A nanobody against a Bacillaceae cupin

The target is a cupin from Bacillaceae, possibly one domain of it: MEKRSIKEAMEFNEDRFSKVDVFKTKNGTLFMLNFLPNQQMPAHNHPGYELYLHVTKGSGTFTIDGNDAEVEKNDVVHVAGDEQLSFRNTGENPVSIYVTMSRVKE

The starting nanobody, numbered sequentially like the target: QVQLVESGGGLVQAGGSLRLSCVVSGSTFSNRRMGWYRQAPGKQRELVAAINAKGKLTYVDSVKGRFTISKDNAKKTVYLQMNSLKPEDTADYFCNLMLDTREARFVWGQGTQVTVSS

A model of the two together, with the target as the first chain:
């Protein structure tokens, strides 16, 4: 049994958004994304995986296949692996997003 | 307690210049990320420019080439030099300071109004 705190993965980088792993296994990765104001993650997808994005701090807007989803703390968004996902912190507050990324069996 | 006080706002005609100042009092100033933000009526407060702990500068696209952020560690002051001002730059301008990178806690000033007339 291993225990880790996602609170300890809340670490901001002044130059670009940060990605901090919490757990990494053969079947998936659990990690935190941290965005200071004006930081962004460019659009991309995750073939072979599915994602649950948990907003743990702040608020913002995901763009998923060109469609915006406004989110705030405690919201959870599901993203299929073939969907294009991006995020930009356009607000004044820091944003942290806890991501569970799991391999999809075929 | 850390306190931030902005000054230098005012009324200026389009094409003009203003220099905003943000004086930090209280605890430690040096090696902290500081930023200037603005809030136009009816809009969210947005980043304008930032200077990180290592002195790296960040600007939003709408102000690149017109605005310059700088700091004077001896005076515990961060400046925003605003040149070639446009009516769309009209806003309340706020400075902030980041206390730490673990939680990204910010301290804010009260703001200074900039009005750019056409």
């Amino acid at each position: 049994m291993e225990k880790r705190s996602i609170k300890e993965a809340m670490e901001f980088n002044e130059d670009r958004f940060s990605k901090v792993d919490v757990f990494k296994t053969k079947n998936g990765t659990l990690f935190m994304l941290n965005f200071l104001p004006n930081q962004q993650m460019p659009a991309h997808n995750h073939p072979g995986y599915e994602l649950y994005l948990h907003v743990t701090k702040g608020s913002g807007t995901f763009t998923i296949d060109g469609n915006d989803a406004e989110v705030e703390k405690n919201d959870v968004v599901h993203v299929a692996g073939d969907e294009q996902l991006s995020f930009r912190n356009t607000g004044e507050n820091p944003v942290s997003i806890y991501v569970t990324m799991s391999r999809v069996k075929e | 307690q850390v306190q931030l006080v902005e000054s230098g706002g005012g009324l200026v005609q389009a094409g003009g210049s203003l220099r905003l100042s943000c004086v930090v009092s209280g605890s430690t100033f040096s090696n902290r990320r500081m930023g200037w933000y603005r809030q136009a009526p009816g809009k969210q407060r947005e980043l304008v420019a930032a200077i990180n702990a290592k002195g790296k500068l960040t600007y939003v696209d709408s102000v690149k080439g017109r605005f310059t952020i700088s700091k004077d560690n001896a005076k515990k002051t961060v400046y925003l030099q605003m040149n070639s001002l446009k009516p769309e730059d009209t806003a309340d301008y706020f400075c902030n300071l980041m206390l730490d990178t673990r939680e990204a806690r910010f301290v804010w000033g009260q703001g200074t109004q900039v009005t750019v007339s056409s």

All structures and changes in binding described here are predicted, not measured.

1. Problem: In the binder's CDR3, M98 packs against target E14 and L36, and F106 against target P37 and P94. What do M98A and F106V do together?

Solution: Predicted affinity decreases sharply, and no reliable pose emerges. Smaller side chains probably leave hydrophobic surface uncovered, though neither substitution can be blamed alone.

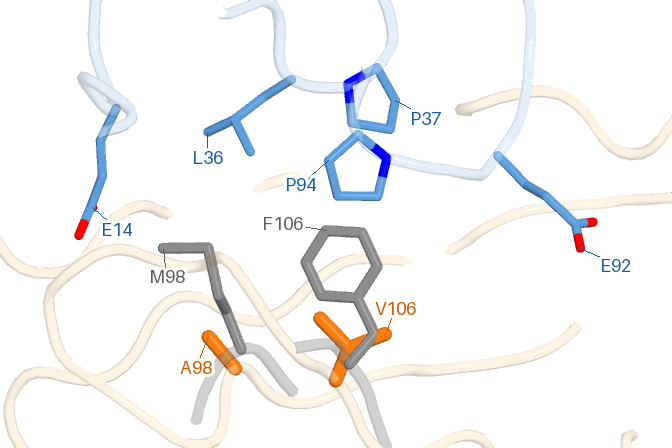
M98A and F106V laid onto the earlier pose near target E14, L36, P37 and P94, with old side chains gray, new ones orange and target residues blue. Only one of the repeated predictions is pictured each time, with dashes for its possible hydrogen bonds; the text goes by what most predictions agree on, which may be fewer bonds.

2. Problem: Binder R33, in CDR1, rests against target L36. How does R33Y fare?

Solution: It comes out behind in the prediction. The nanobody docks differently, with the tyrosine against target H44, N45 and Q84, hydrogen-bonding to N45. These contacts apparently cannot replace the original interface.

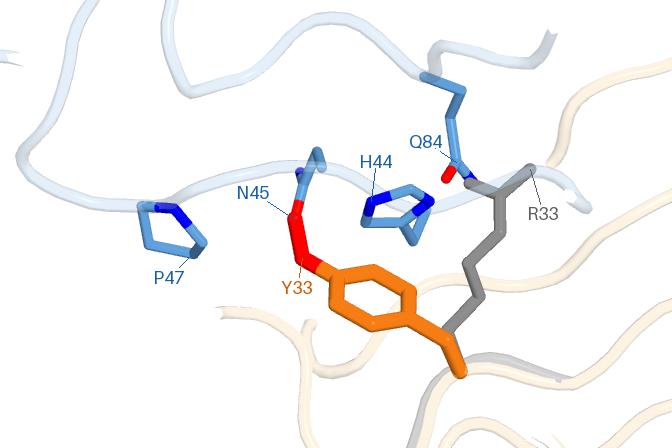
R33Y near target H44, N45 and Q84, with the old binder laid onto the new pose.

3. Problem: Binder E103, in CDR3, lies against target M10. What happens when E103Q removes its charge?

Solution: The variant is a far poorer predicted binder, with no dependable placement. Glutamine is nearly the same size, so the charge may matter, although contact with a methionine does not explain why.

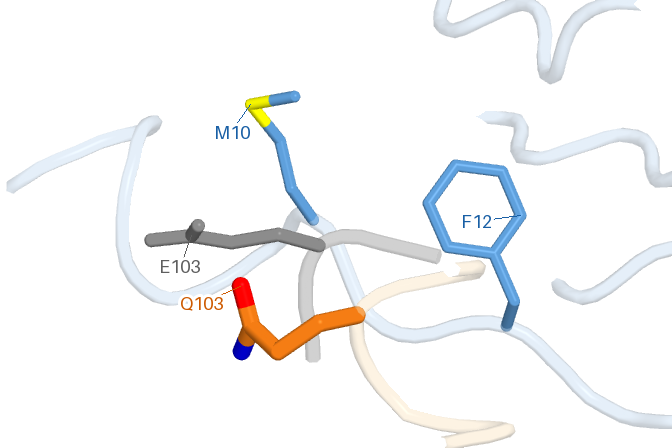
E103Q beside target M10 and F12.

4. Problem: What if E103Y offers target M10 an aromatic ring instead of the glutamate?

Solution: Predicted affinity again decreases greatly, and the pose is uncertain. Rings often pack well on methionine, but this one evidently cannot stand in for the acid.

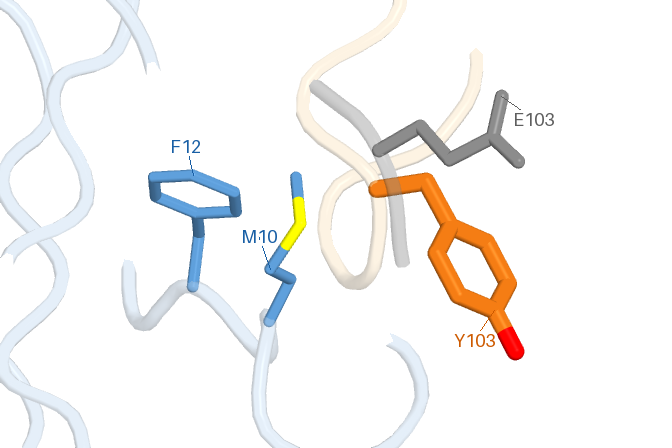
E103Y beside target M10 and F12.

5. Problem: Binder T101, in CDR3, forms a backbone-to-backbone hydrogen bond with target F12. What follows from T101W?

Solution: The prediction is about level, so the starting sequence remains the working design. The pose shifts, and the tryptophan meets target K7. Binder R33 trades target L36 for a salt bridge with E14, which binder A50 and T58 also reach, while binder Y37 leaves target P37 and E92. Gains and losses seem to cancel.

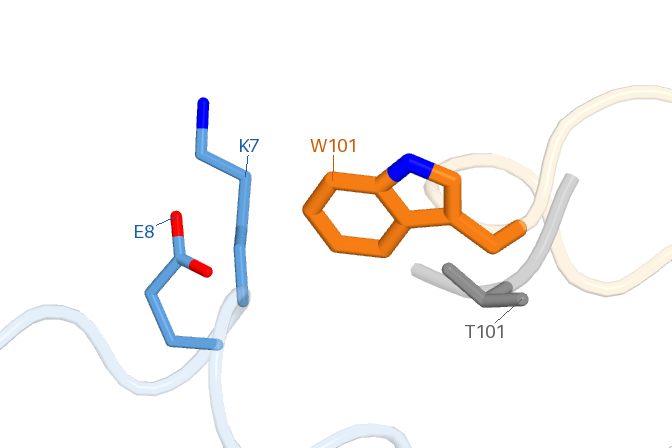
T101W near target K7 and E8, with the old binder laid onto the new pose.

6. Problem: Binder R102, in CDR3, bonds to the backbone of target E8 and forms a salt bridge with E11. What does R102V do alongside R33H, which replaces the contact with target L36?

Solution: Predicted affinity hardly changes, and neither is kept. In a different pose, the histidine meets target H44 and hydrogen-bonds to N45, while the valine only grazes target K19 and M101. A similar ranking can thus conceal another interface.

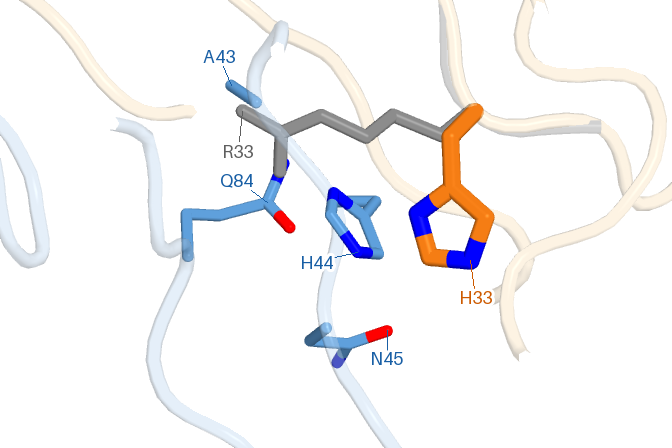
R33H near target H44, N45 and Q84, with the old binder laid onto the new pose.

7. Problem: Binder K56, in CDR2, brushes target D15, and A104, in CDR3, packs on target F12 and P94. What about K56E with A104S?

Solution: The pair ranks about the same and is set aside. The glutamate finds no lasting partner, and the serine retains only F12. A shift brings binder R33, L47 and A50 to target E14, perhaps offsetting the packing lost by binder R33 and Y37.

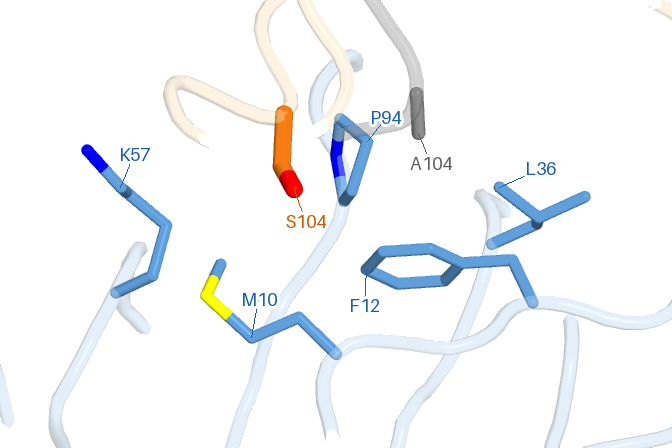
A104S near target F12, L36 and P94.

8. Problem: Binder T101 bonds to target F12 through its backbone. Does swapping its hydroxyl for a methyl, in T101V, matter?

Solution: Predicted affinity decreases, and the complex cannot be placed with confidence. The backbone bond does not explain this, and since tryptophan is tolerated in a shifted pose, the hydroxyl is not indispensable.

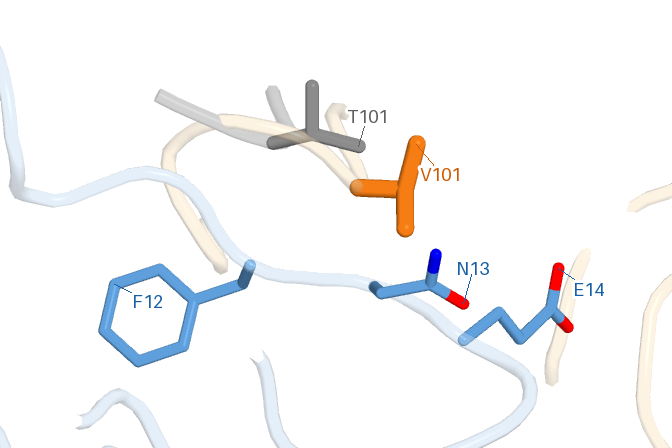
T101V beside target F12, N13 and E14.

9. Problem: Binder T58, in CDR2, lightly touches target N38. What happens when T58V accompanies T101S, at the backbone bond to target F12?

Solution: This design ranks lower. Both contacts persist, so they give no clear reason for the decline, and either substitution could be responsible.

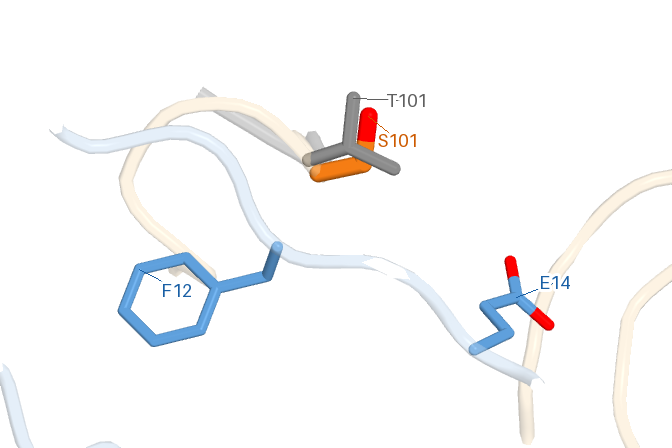
T101S beside target F12 and E14.

10. Problem: Binder K56 makes only glancing contact with target D15. What does K56R change?

Solution: It comes out ahead in the prediction and becomes the working design. The contact is still faint here, although later models show a salt bridge. Arginine's longer reach and multiple hydrogen-bond donors plausibly suit the aspartate.

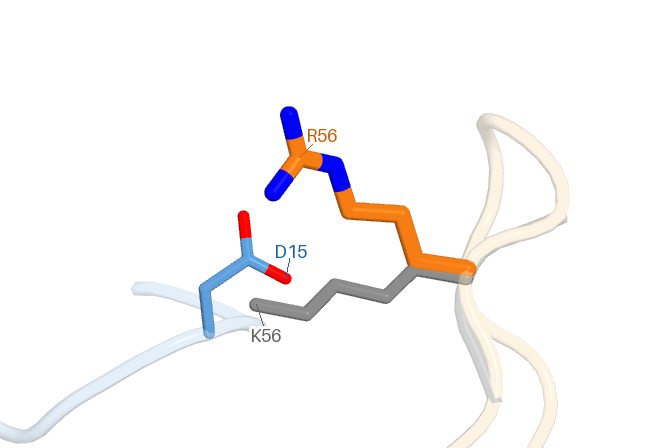
K56R beside target D15.

11. Problem: Binder T58 now has no steady partner, and R102 bonds to the backbone of target E8. How do T58N and R102K fare?

Solution: Predicted affinity increases, and both join the working design. The asparagine hydrogen-bonds to target N38, pairing amide with amide. The lysine bonds to the backbone of target E8 and M10 and forms a salt bridge with E11, while binder L47 gains target P37. Either substitution may supply the benefit.

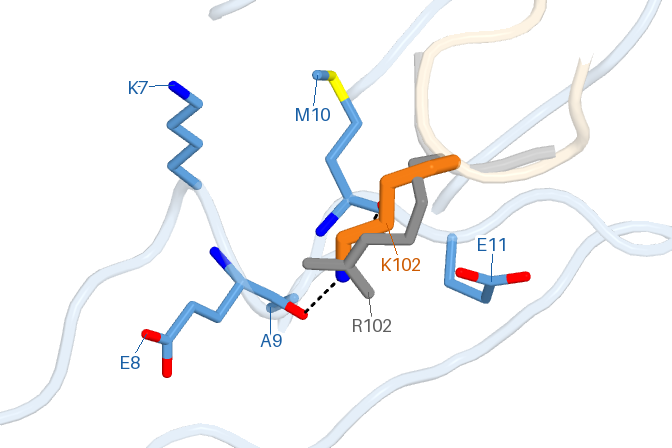
R102K near target E8, M10 and E11.

12. Problem: Binder R33 now packs on target E14 and L36, while N52, in CDR2, touches E14 and hydrogen-bonds to D15. What results from R33Y with N52T?

Solution: The prediction barely moves, and the working design stands. The tyrosine keeps both contacts, unlike in step 2, and the threonine keeps only E14. The surrounding sequence seems to decide whether a ring fits at 33.

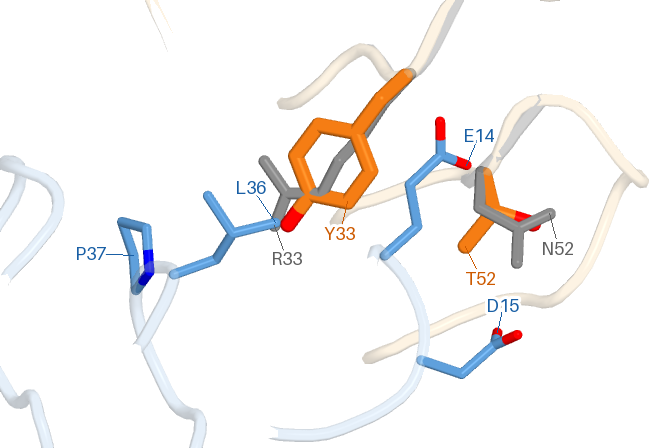
R33Y and N52T near target E14, D15 and L36.

13. Problem: Binder L57, in CDR2, has no consistent contact, and E103 lies on target M10. What is the effect of L57T with E103G?

Solution: The result is a poorer predicted binder. The threonine stays unengaged, the glycine makes a backbone bond with M10, and binder K102 gains a salt bridge with target E8. Losing the glutamate may outweigh those gains, consistent with steps 3 and 4, though L57T could contribute.

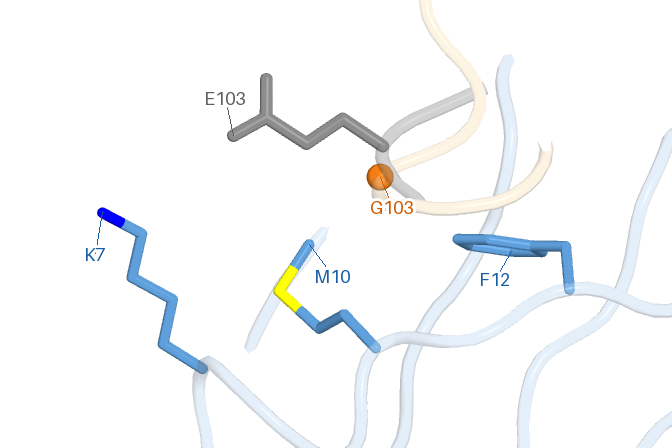
E103G near target K7, M10 and F12.

14. Problem: Binder R56 forms a salt bridge with target D15, and N58 a hydrogen bond with target N38. Where do R56L and N58S leave the design?

Solution: Far behind in the prediction. Leucine cannot hydrogen-bond through its side chain and merely skims D15, while the shorter serine loses N38. Removing both polar links at once is the likely cost.

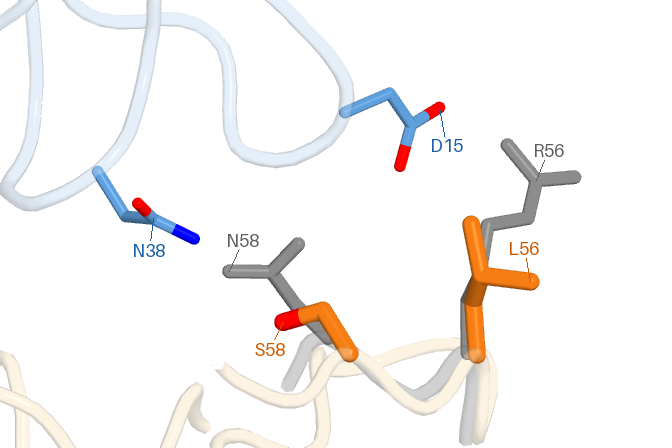
R56L and N58S near target D15 and N38.

15. Problem: In CDR2, binder N52 touches target E14 and bonds to D15, while A53 has a backbone hydrogen bond with E14. What do N52T and A53S do?

Solution: They make a better predicted binder and are carried forward. The threonine packs on E14 but gives up D15. The serine keeps the backbone bond and adds another hydrogen bond to E14. A hydroxyl suits that acid and may explain the gain, but A53S is never tried alone.

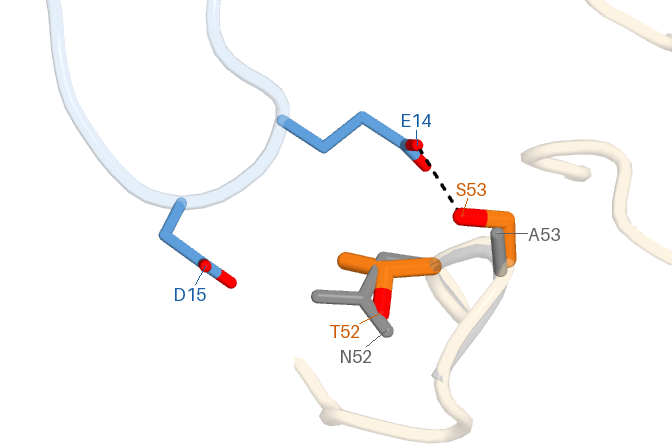
N52T and A53S near target E14 and D15.

16. Problem: Binder F106 covers target P37 and P94. How does F106M compare?

Solution: Predicted affinity decreases. The methionine leaves both prolines and scarcely reaches target L36. Binder Y37, L47 and N58 also lose target E92, P37 and N38, respectively. A flat ring against the prolines probably steadies this whole face.

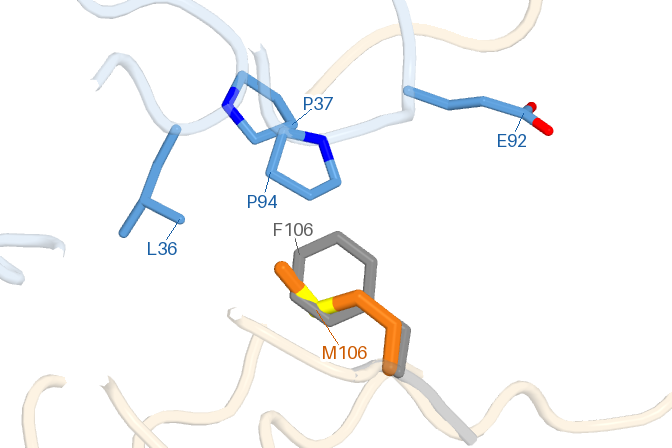
F106M near target L36, P37, E92 and P94.

17. Problem: With binder R33 on target E14 and L36, and F106 on the two prolines, what comes of R33K and F106L?

Solution: The pair ranks much lower. The lysine keeps both contacts, but the leucine holds only P37, and the three neighboring contacts lost in step 16 vanish again. New links from binder Q44, N58 and W108 to target T90, D15 and E92, respectively, do not compensate. The missing ring is the likelier cause, though R33K may share it.

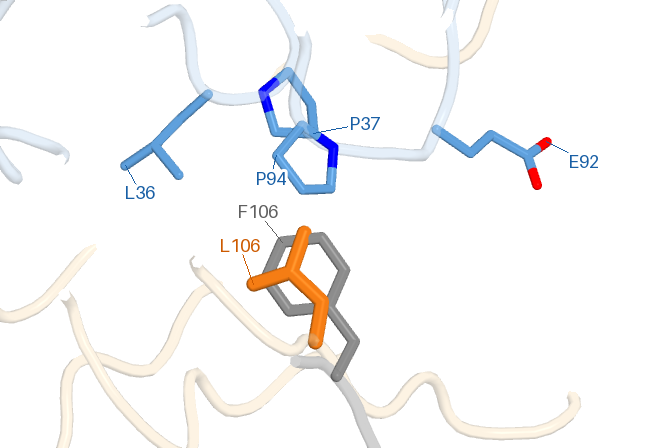
F106L near target L36, P37, E92 and P94.

18. Problem: Binder R56 pairs with target D15, and Y59, in CDR2, grazes target N38. What happens with R56K and Y59D?

Solution: Predicted affinity is essentially unchanged, and neither is adopted. The lysine only brushes D15, the aspartate has no stable partner, and binder L47 and N58 lose N38. The contacts do not explain why this costs so little.

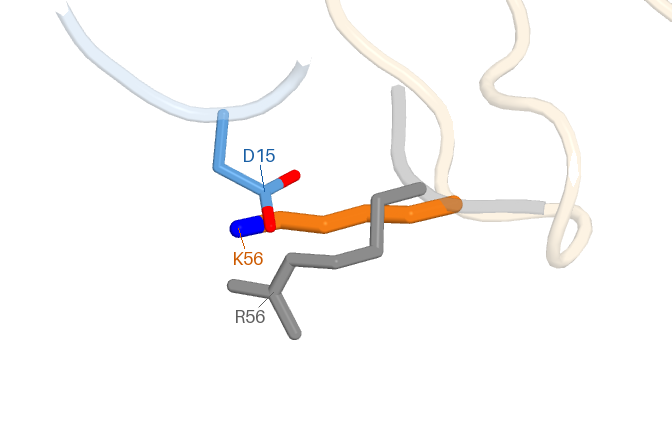
R56K beside target D15.

19. Problem: What if R56N alone puts a neutral amide in place of the binder's salt bridge to target D15?

Solution: It ranks about level, so the arginine stays. The asparagine hydrogen-bonds to D15, suggesting that a neutral donor can serve here as well as a charge.

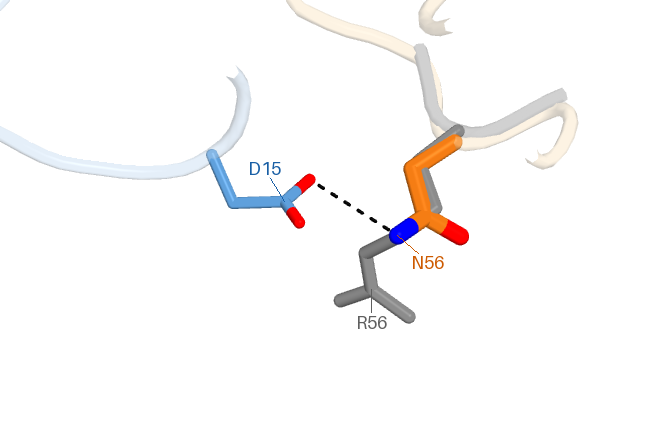
R56N beside target D15.

The best design is that of step 15, carrying N52T, A53S, K56R, T58N and R102K. It has a confidently modelled interface and is a far better predicted binder than the start.

Its sequence: QVQLVESGGGLVQAGGSLRLSCVVSGSTFSNRRMGWYRQAPGKQRELVAAITSKGRLNYVDSVKGRFTISKDNAKKTVYLQMNSLKPEDTADYFCNLMLDTKEARFVWGQGTQVTVSS

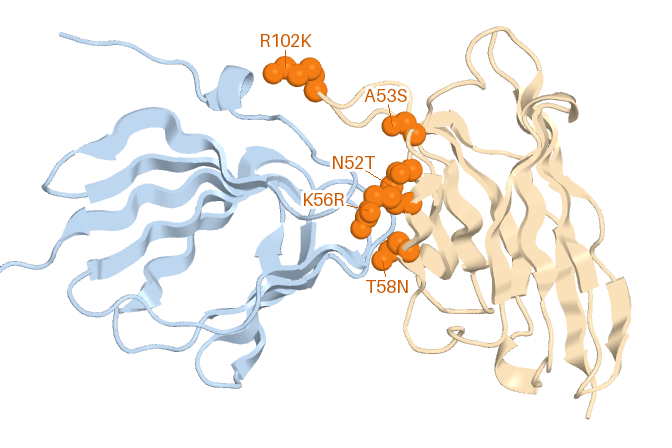
The final complex, with the target pale blue, the binder pale orange and side chains that differ from the start as orange spheres.

What does this target want? On its mostly loop-formed site, the predictions favor a hydrophobic center with polar edges. Binder F106 supplies an aromatic ring for target P37 and P94, M98 and R33 lay long side chains on target E14 and L36, and A104 fits against target F12 and P94. In the framework, binder Y37, L47 and W108 add packing around target P37 and E92, and R45 forms a salt bridge with E92.

In CDR2, the predictions favor small hydroxyl-bearing residues at 52 and 53 beside target E14, arginine or asparagine at 56 for target D15, and asparagine at 58 for target N38. In CDR3, they favor keeping T101, with its backbone bond to target F12, and E103, which lies on target M10 and makes a backbone hydrogen bond with target K57. Binder K102 arrives in a favorable pair but has no clear contact in the final model.

The predictions argue against replacing E103 or the ring at 106, putting valine at 101, and stripping the polar links from 56 and 58 together.